User: The target is an ArpU family transcriptional regulator.

Target sequence: MLELFREIDEKATQVKAKKILQIYRRLCRIAGSEYTVRSASAFSDQPRSKNNQPSKGLETFVVKRLDAEREKAEIDKAISLLSSDMYKEILIRRFCKARQCSNICIYMDLDLSESEFYREQSKALLEFAEWYKAGELLVFKP

Starting antibody Fv, with heavy (H:) and light (L:) chains numbered sequentially: VH: QVQLVQSGAEVKKPGASVKVSCKAFGYTFTSHLIHWVRQAPGQGLEWVGWIRPNNGITNYAQKFQGRVTMTRDTSISTAYMELSRLRSDDTAVYYCARAVYYPHVLAIWGQGTMVTVSS VL: DIQMTQSPSSVSASVGDRVTIACRASESVYNKLNWYQQRPGKAPQLLIYAASNLVSGVPSRFSGSGSGTDFTLTINSLQPEDFATYYCQQGYSLRPTFGGGTKLEIK

Predicted structure:
Amino acid sequence: MLELFREIDEKATQVKAKKILQIYRRLCRIAGSEYTVRSASAFSDQPRSKNNQPSKGLETFVVKRLDAEREKAEIDKAISLLSSDMYKEILIRRFCKARQCSNICIYMDLDLSESEFYREQSKALLEFAEWYKAGELLVFKP
Amino acid sequence: QVQLVQSGAEVKKPGASVKVSCKAFGYTFTSHLIHWVRQAPGQGLEWVGWIRPNNGITNYAQKFQGRVTMTRDTSISTAYMELSRLRSDDTAVYYCARAVYYPHVLAIWGQGTMVTVSS
Amino acid sequence: DIQMTQSPSSVSASVGDRVTIACRASESVYNKLNWYQQRPGKAPQLLIYAASNLVSGVPSRFSGSGSGTDFTLTINSLQPEDFATYYCQQGYSLRPTFGGGTKLEIK
């Protein structure tokens, strides 16, 4: 019905969303922080402060940490905007918490069957893709 | 066809409130954000806020925090914007607009609702 | 919030001219920049989304370019129906913002 945009390729979109989420723990290590986001109300679009002129090695390290903080914050923001607490819990437990749980552990803790878990995760990944960098991960059918 | 139809013009006194409605046709109301944008006479476009109809989550421009409330009734596919403690500089045309899959691309616009605030 | 600055605020041109309108963001919005046309007394209409993608039905004489903080809308071979006000809008942040508008007038 809408001629402005083609239909979403849900599987391709979910693949891209998963690939972004899979780097989250690495971003946390580089940024020196763990998952802490629980509320969307805390997010700000304000820029970071100016840098100084450290030694070359130290400047490179500071720049890499700041980039990782920004990328981590984009993921945190998108997760905080998910429409269901269940979606948030699935993605946080699977991709964000420092101790990685098996999928079996996750769906048992959330009182979901295996099939319910994968259905809910699929929905969570699609919503994540809508919010992450304002739809950057969306893939449309040809 | 996909269409947004807004409620009629309103004349209000300073200090009052106004509630503008935006009824959606031709698509699944809960699947896309509804934005509200206003335009004072002879001025540019000013974003007021958005609502996600499936769960009612909102986000408002800072200058409207505490004065604007956006709601929806999914049973009649209608979004609402209520602005309280009206001032003369709130006189404007208020538009609702529907996003697409990109949440901040405003593809479909209502016809606008003129709100006049005068003593 | 991300400030959007449009220039010029108005431009006079003749049918057949090429017009370029600039939009600058106070910080990077990547490619999440949209362009709208508004004719007098009418609601705005989306022309371009994600910096350079024309909406279906928009004439090919319209084009958009840019990324990051600097964007342009170009109208080639201006037509009588193109005399309107044009707005840019960033759609990157949770709170989208509009530029001040550019009024395109017939010379």
């Amino acid at each position: 019905m809408l001629e402005l945009f083609r239909e979403i390729d849900e599987k391709a979109t979910q693949v891209k969303a998963k690939k972004i989420l899979q780097i989250y723990r690495r971003l946390c290590r580089i940024a020196g922080s763990e998952y802490t986001v629980r509320s969307a109300s805390a997010f700000s679009d304000q820029p970071r402060s100016k840098n100084n002129q450290p030694s070359k090695g130290l400047e490179t390290f500071v720049v890499k940490r700041l980039d990782a903080e920004r990328e981590k914050a984009e993921i945190d923001k998108a997760i905080s905007l998910l429409s269901s607490d269940m979606y948030k819990e699935i993605l946080i437990r699977r991709f964000c918490k420092a101790r990685q749980c098996s999928n079996i552990c996750i769906y048992m803790d959330l009182d979901l069957s295996e099939s319910e878990f994968y259905r809910e995760q699929s929905k969570a990944l699609l919503e994540f893709a809508e919010w992450y960098k304002a739809g950057e991960l969306l893939v449309f059918k040809p | 066809q996909v269409q947004l139809v807004q409620s009629g013009a309103e004349v209000k006194k300073p200090g009052a409130s106004v509630k503008v409605s935006c009824k959606a046709f031709g698509y699944t109301f809960t699947s896309h954000l509804i934005h509200w944008v206003r335009q004072a006479p002879g001025q540019g476009l000013e974003w007021v806020g958005w609502i996600r109809p499936n769960n009612g989550i909102t986000n408002y421009a800072q200058k409207f925090q505490g004065r604007v409330t956006m709601t929806r009734d999914t049973s009649i596919s209608t979004a609402y914007m209520e602005l309280s403690r009206l001032r003369s500089d709130d006189t404007a045309v208020y538009y609702c607009a529907r996003a697409v899959y990109y949440p901040h691309v405003l593809a479909i616009w209502g016809q606008g609702t003129m709100v006049t605030v005068s003593s | 919030d991300i400030q959007m600055t449009q220039s010029p605020s108005s431009v006079s041109a003749s049918v057949g001219d090429r017009v370029t309108i600039a939009c600058r963001a106070s910080e990077s919005v990547y490619n999440k920049l949209n362009w709208y046309q508004q004719r007098p007394g009418k609601a705005p209409q989306l022309l371009i989304y994600a910096a350079s993608n024309l909406v279906s039905g928009v004439p090919s004489r319209f084009s958009g370019s840019g990324s990051g903080t600097d964007f342009t809308l170009t109208i080639n071979s201006l037509q009588p129906e193109d005399f309107a006000t044009y707005y840019c809008q960033q759609g990157y942040s949770l709170r989208p913002t509009f530029g001040g508008g550019t009024k395109l007038e017939i010379k």

Model: All structures and binding effects here come from computation, not measurement.

User: What does H:V100→G do? This CDR-H3 valine rests against target F5.

Model: It is predicted to be tolerated, and the start remains the running best. Glycine makes no lasting contact, and L:L94 loses target L81. The valine apparently contributes little.

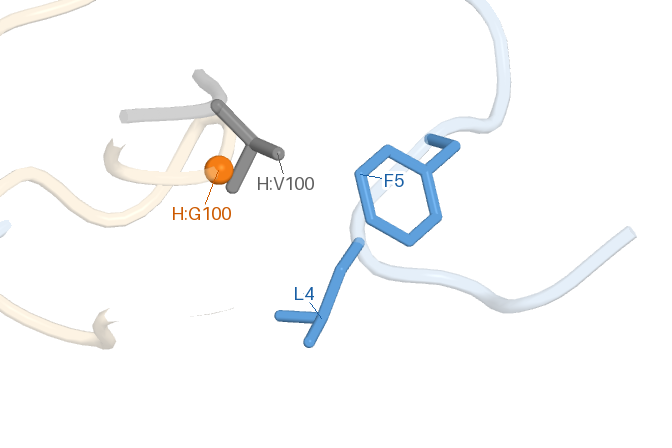
H:V100→G beside target L4 and F5, with the old side chain gray, the new orange and target residues blue. The close-ups each come from a single predicted structure, whose polar contacts are dashed; a bond that most other predictions lack is treated as absent in the text.

User: And H:Y101→H, where tyrosine touches target I8?

Model: Predicted affinity rises, making this the running best. Histidine keeps I8 and adds target F140, so the smaller ring may fit better between them.

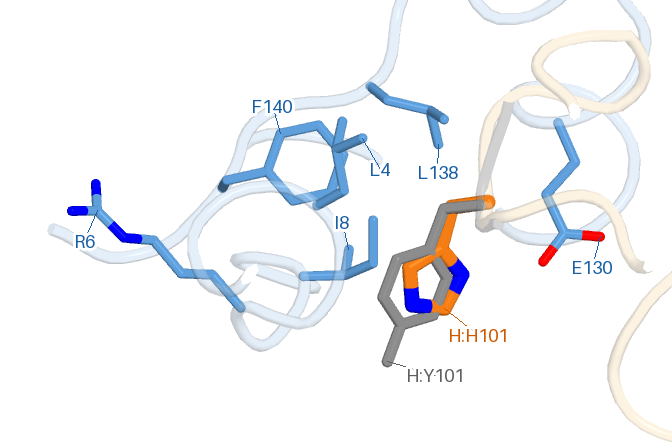
H:Y101→H near target I8 and F140.

User: H:Y102 now lies against target L4, G135, L138 and F140. What about H:Y102→N?

Model: Computed binding goes down sharply. No reliable binding arrangement emerges, probably because a small polar side chain cannot cover this hydrophobic patch.

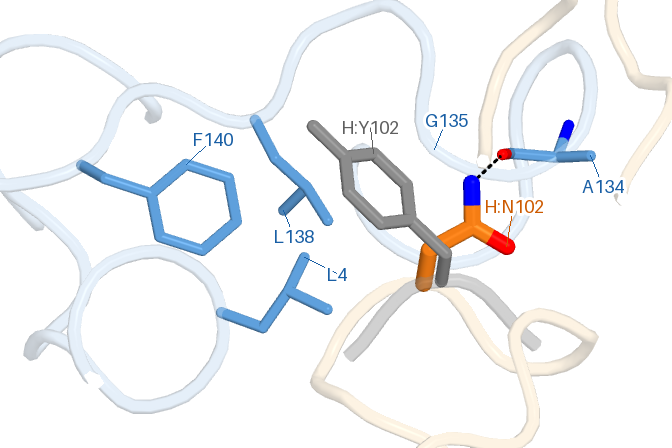
H:Y102→N near target G135, L138 and F140.

User: What about H:N54→D/L:V55→Y? The CDR-H2 asparagine grazes target S83 and E127, and the CDR-L2 valine touches target M1.

Model: The pair is predicted to be very damaging. The mutant cannot be placed with confidence. Aspartate might repel E127, or tyrosine might crowd the target's N-terminus, but their effects cannot be separated.

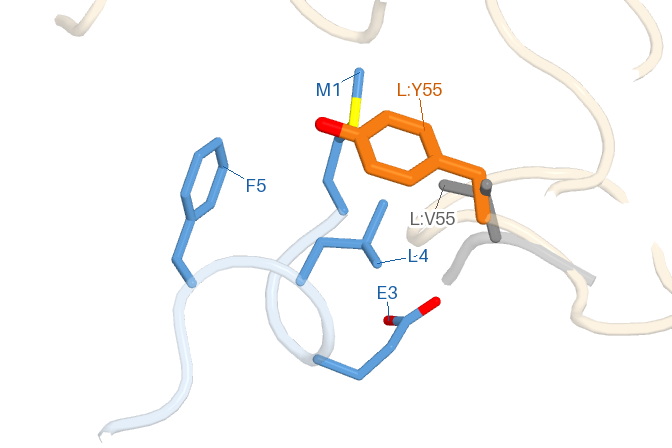
L:V55→Y, overlaid on the earlier pose, near target M1 and L4.

User: In CDR-L1, L:K32 leans on target A134. How does L:K32→H fare?

Model: The predicted effect is strongly negative. Histidine keeps A134 and hydrogen-bonds to the target's K133 backbone, while L:Y49 bonds to target E3. However, H:R52 loses its salt bridge to target E127, and H:P103 trades target A134 for E130. Those losses may outweigh the gains.

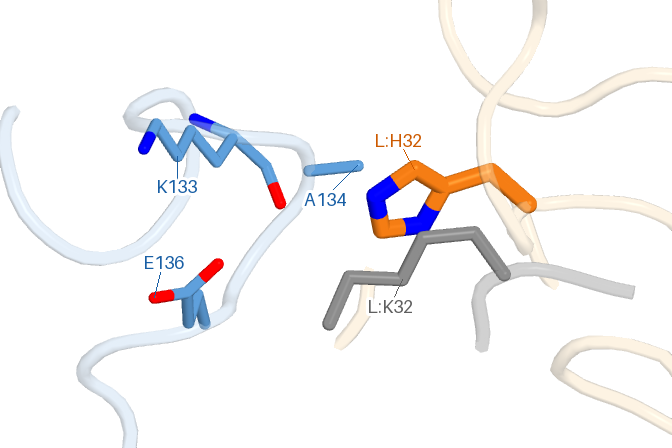
L:K32→H near target K133, A134 and E136.

User: And H:H101→L, replacing the ring against target I8 and F140?

Model: Predicted affinity falls, so histidine stays. Leucine keeps F140 but swaps I8 for target L4, which H:Y102 loses. Touching I8 and F140 together seems to matter.

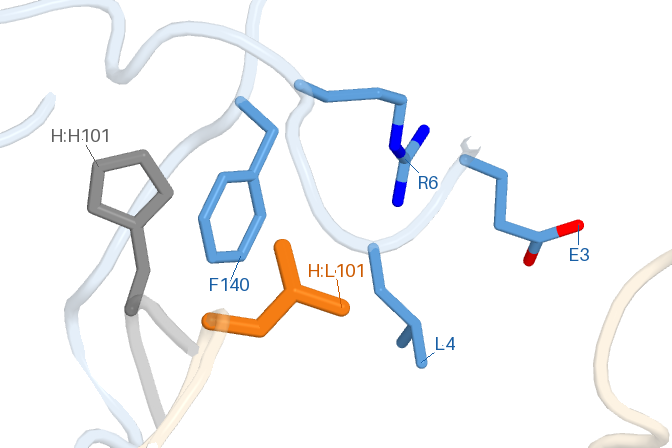
H:H101→L near target L4 and F140, with the old binder overlaid on the new pose.

User: The backbone of L:S56, in CDR-L2, hydrogen-bonds to target E3. What does L:S56→N do?

Model: Computed binding is about level, and serine is retained. The asparagine's backbone bonds to that of target M1 instead, plausibly an even exchange.

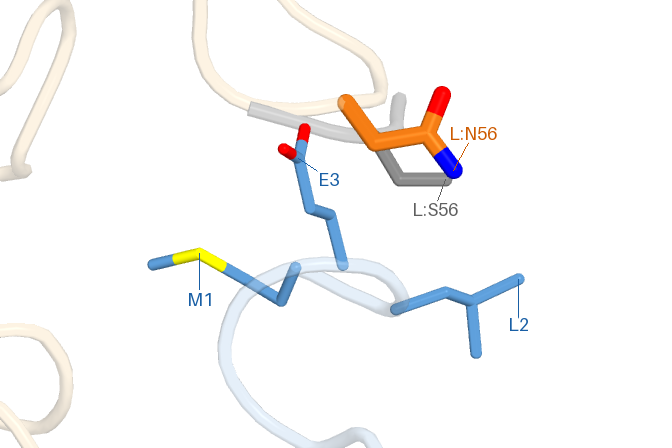
L:S56→N near target M1, L2 and E3.

User: What about H:Y102→D, at the tyrosine covering target L4, G135, L138 and F140?

Model: This replacement is predicted to be severely damaging. The complex has no dependable structure, likely because burying a charge among nonpolar residues is costly.

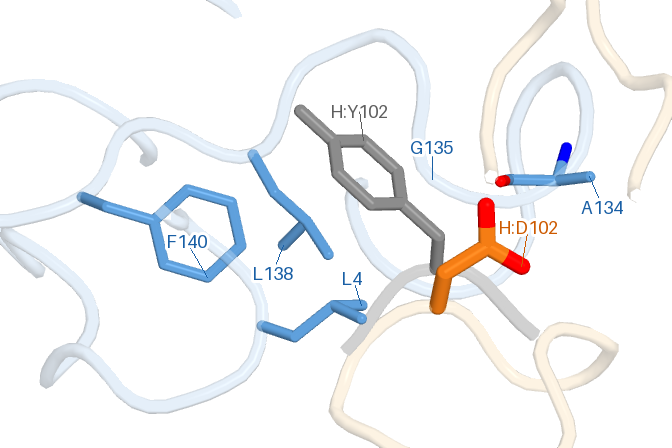
H:Y102→D near target G135, L138 and F140.

User: And L:V55→N, where valine touches target M1?

Model: Computed binding goes down. Asparagine only brushes target L4, suggesting that a polar amide suits this greasy stretch less well than valine.

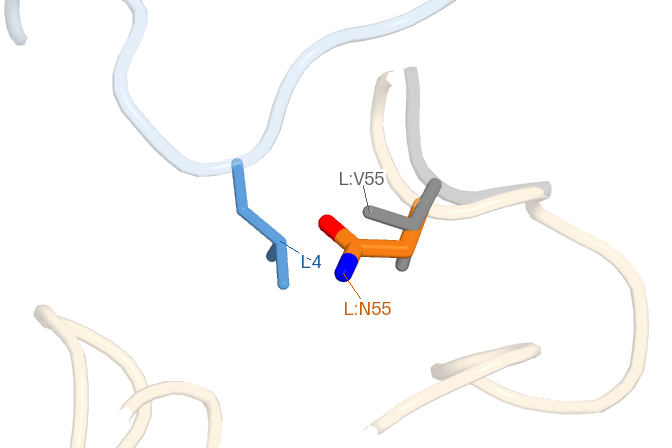
L:V55→N near target L4, with the old binder overlaid on the new pose.

User: How about H:Y102→F, removing the hydroxyl from the ring against target L4, G135, L138 and F140?

Model: The predicted effect is neutral, leaving the running best unchanged. Phenylalanine holds G135, L138 and F140, while L:V55 picks up L4. Given the asparagine and aspartate mutants, the ring appears to be what counts.

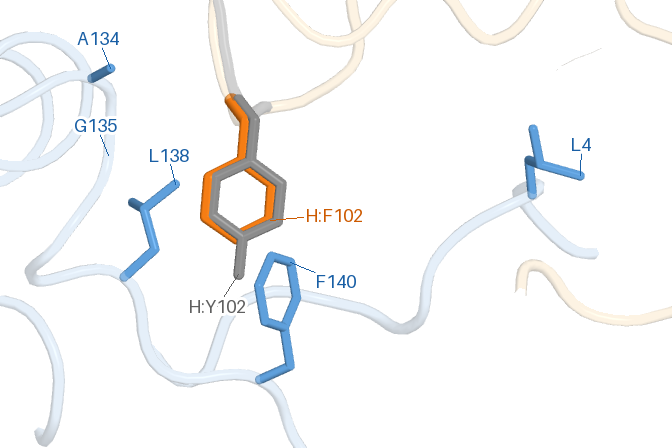
H:Y102→F near target G135, L138 and F140.

User: H:P103 sits against target W131 and A134, and L:L54 skims target E3. What does H:P103→W/L:L54→Y do?

Model: Predicted affinity falls steeply. The mutant's position on the target is uncertain. Tryptophan may be too bulky for proline's niche, though the light-chain replacement could also contribute.

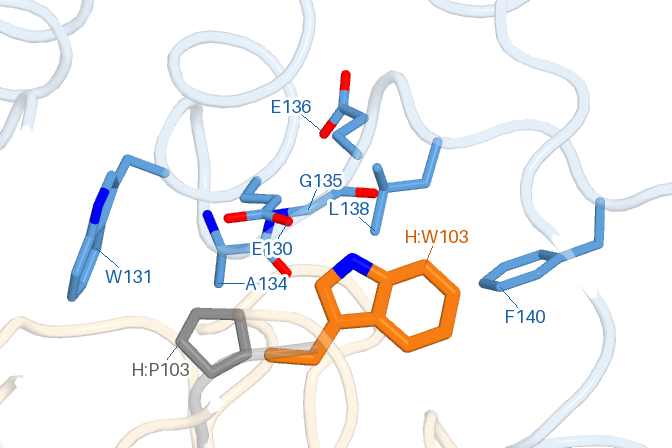
H:P103→W, overlaid on the earlier pose, near target W131 and A134.

User: And L:K32→I/L:V55→D? The lysine contacts target A134, the valine target M1.

Model: Together they have a strongly negative predicted effect. No trustworthy pose is available to explain it. Losing a positive charge and adding a negative one might be unfavorable near target E136 and E3, but neither replacement is isolated.

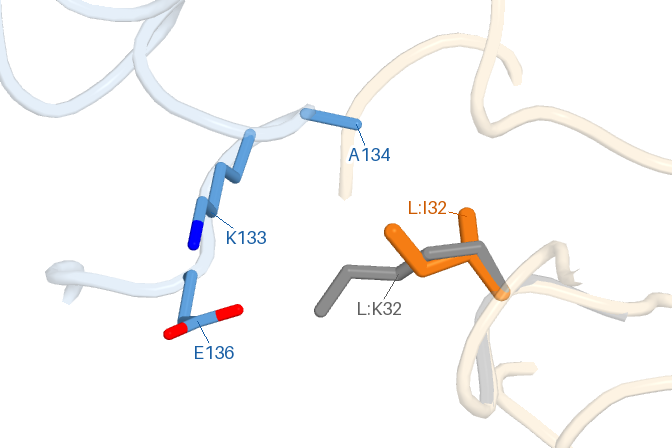
L:K32→I, overlaid on the earlier pose, near target A134 and E136.

User: What about H:P103→T alone, at the proline against target W131 and A134?

Model: Computed binding goes far down, with no well-defined complex. Proline's compact, rigid ring may both fill this spot and shape CDR-H3.

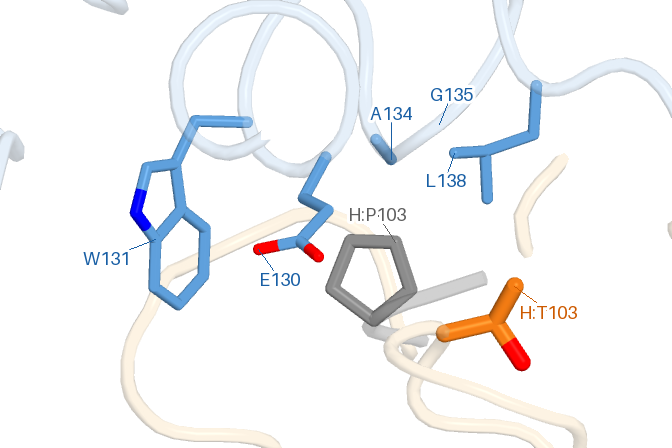
H:P103→T near target W131 and A134.

User: Its neighbor H:H104 has only glancing contact with target W131 and A134. How does H:H104→I fare?

Model: It is predicted to be highly damaging, and the mutant finds no convincing placement. Such light contacts do not explain this; perhaps histidine supports the loop's conformation.

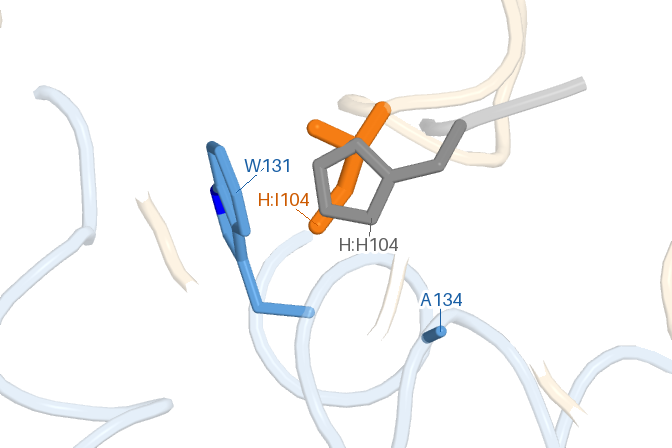
H:H104→I near target W131 and A134.

User: And H:N54→I/H:V100→H? The asparagine grazes target S83 and E127, and the valine now touches target L4.

Model: The pair is predicted to be advantageous and becomes the running best. Isoleucine just brushes S83, while histidine contacts L4 and target F140. H:V2 takes over target F5 from H:R98, and H:Y102 and L:Y49 lose L4. The added F140 contact may help, but neither replacement can be credited alone.

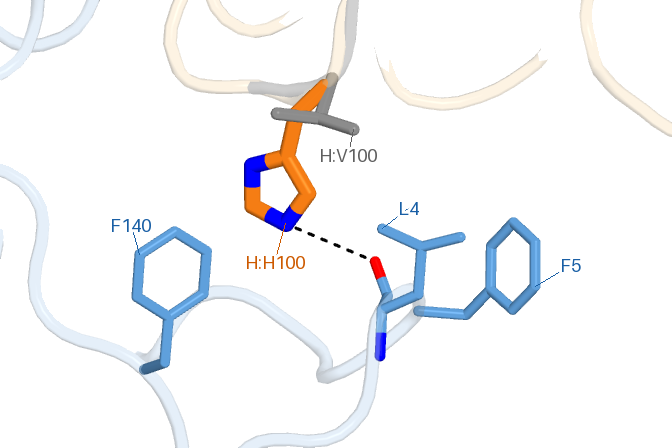
H:V100→H near target L4, F5 and F140.

User: Framework residue L:Y49 rests on target L2. What does L:Y49→I do?

Model: Computed binding goes up, giving a new running best. Isoleucine merely skims target L4, so the contacts do not account for the gain. A smaller side chain might leave the target's N-terminus more room.

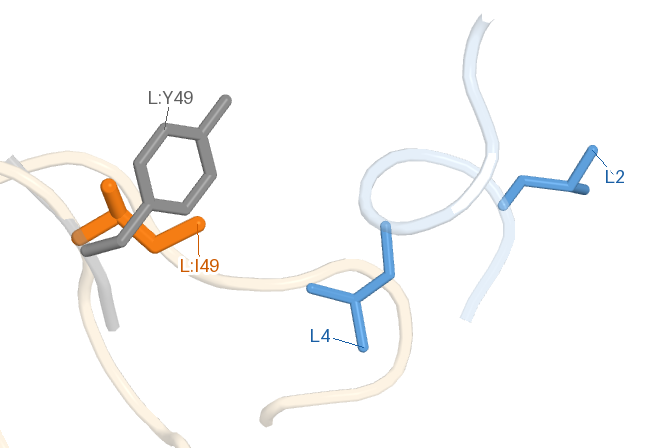
L:Y49→I near target L2 and L4.

User: L:K32 now touches target A134 and forms a salt bridge with target E136. What about L:K32→Y?

Model: Predicted affinity falls sharply. Tyrosine keeps A134 and hydrogen-bonds to E136 and the target's K133 backbone, while H:N55 bonds to the backbone of target S83. But the salt bridge is gone, and H:P103 loses A134, as it did with L:K32→H. A ring here may disturb the proline's packing.

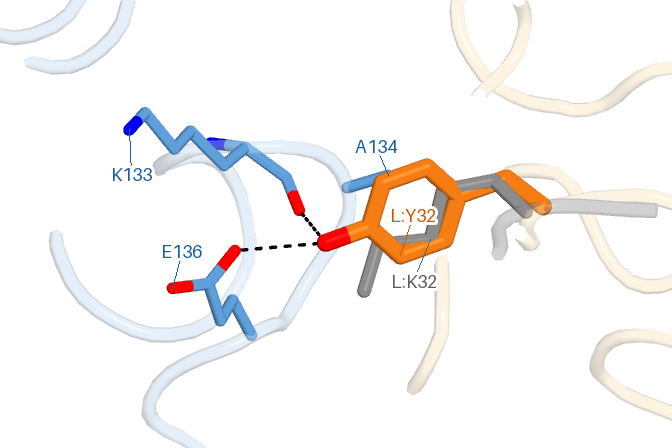
L:K32→Y near target K133, A134 and E136.

User: Which design is best overall?

Model: The one carrying H:N54→I/H:V100→H/H:Y101→H/L:Y49→I. Its predicted binding is far better than the start's, and its interface is confidently modelled.

Sequence: VH: QVQLVQSGAEVKKPGASVKVSCKAFGYTFTSHLIHWVRQAPGQGLEWVGWIRPINGITNYAQKFQGRVTMTRDTSISTAYMELSRLRSDDTAVYYCARAHHYPHVLAIWGQGTMVTVSS VL: DIQMTQSPSSVSASVGDRVTIACRASESVYNKLNWYQQRPGKAPQLLIIAASNLVSGVPSRFSGSGSGTDFTLTINSLQPEDFATYYCQQGYSLRPTFGGGTKLEIK

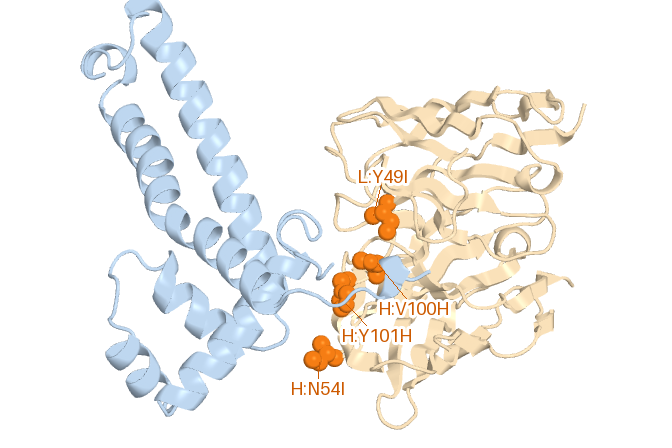
The whole final complex, with the target pale blue, the binder pale orange and side chains that differ from the start as orange spheres.

User: What does this target want from a binder?

Model: The predictions favor CDR-H3 rings over the target's hydrophobic L4, I8, L138 and F140: histidine at H:101 and tyrosine or phenylalanine at H:102. Histidine at H:100 joins them, though its benefit is predicted only together with H:I54. Proline is preferred at H:103, against target W131 and A134, with histidine beside it at H:104.

On the light chain, they favor lysine at L:32 near target E136, valine at L:55 and isoleucine over tyrosine at L:49. The modelled interface also includes H:L33, H:W50, H:R52 and L:L94 around target W131, and L:Y92 bonding to target E74, although no replacement probes these.

The predictions argue against small polar or acidic residues at H:102, leucine at H:101, asparagine at L:55 and rings at L:32, even when those rings add hydrogen bonds.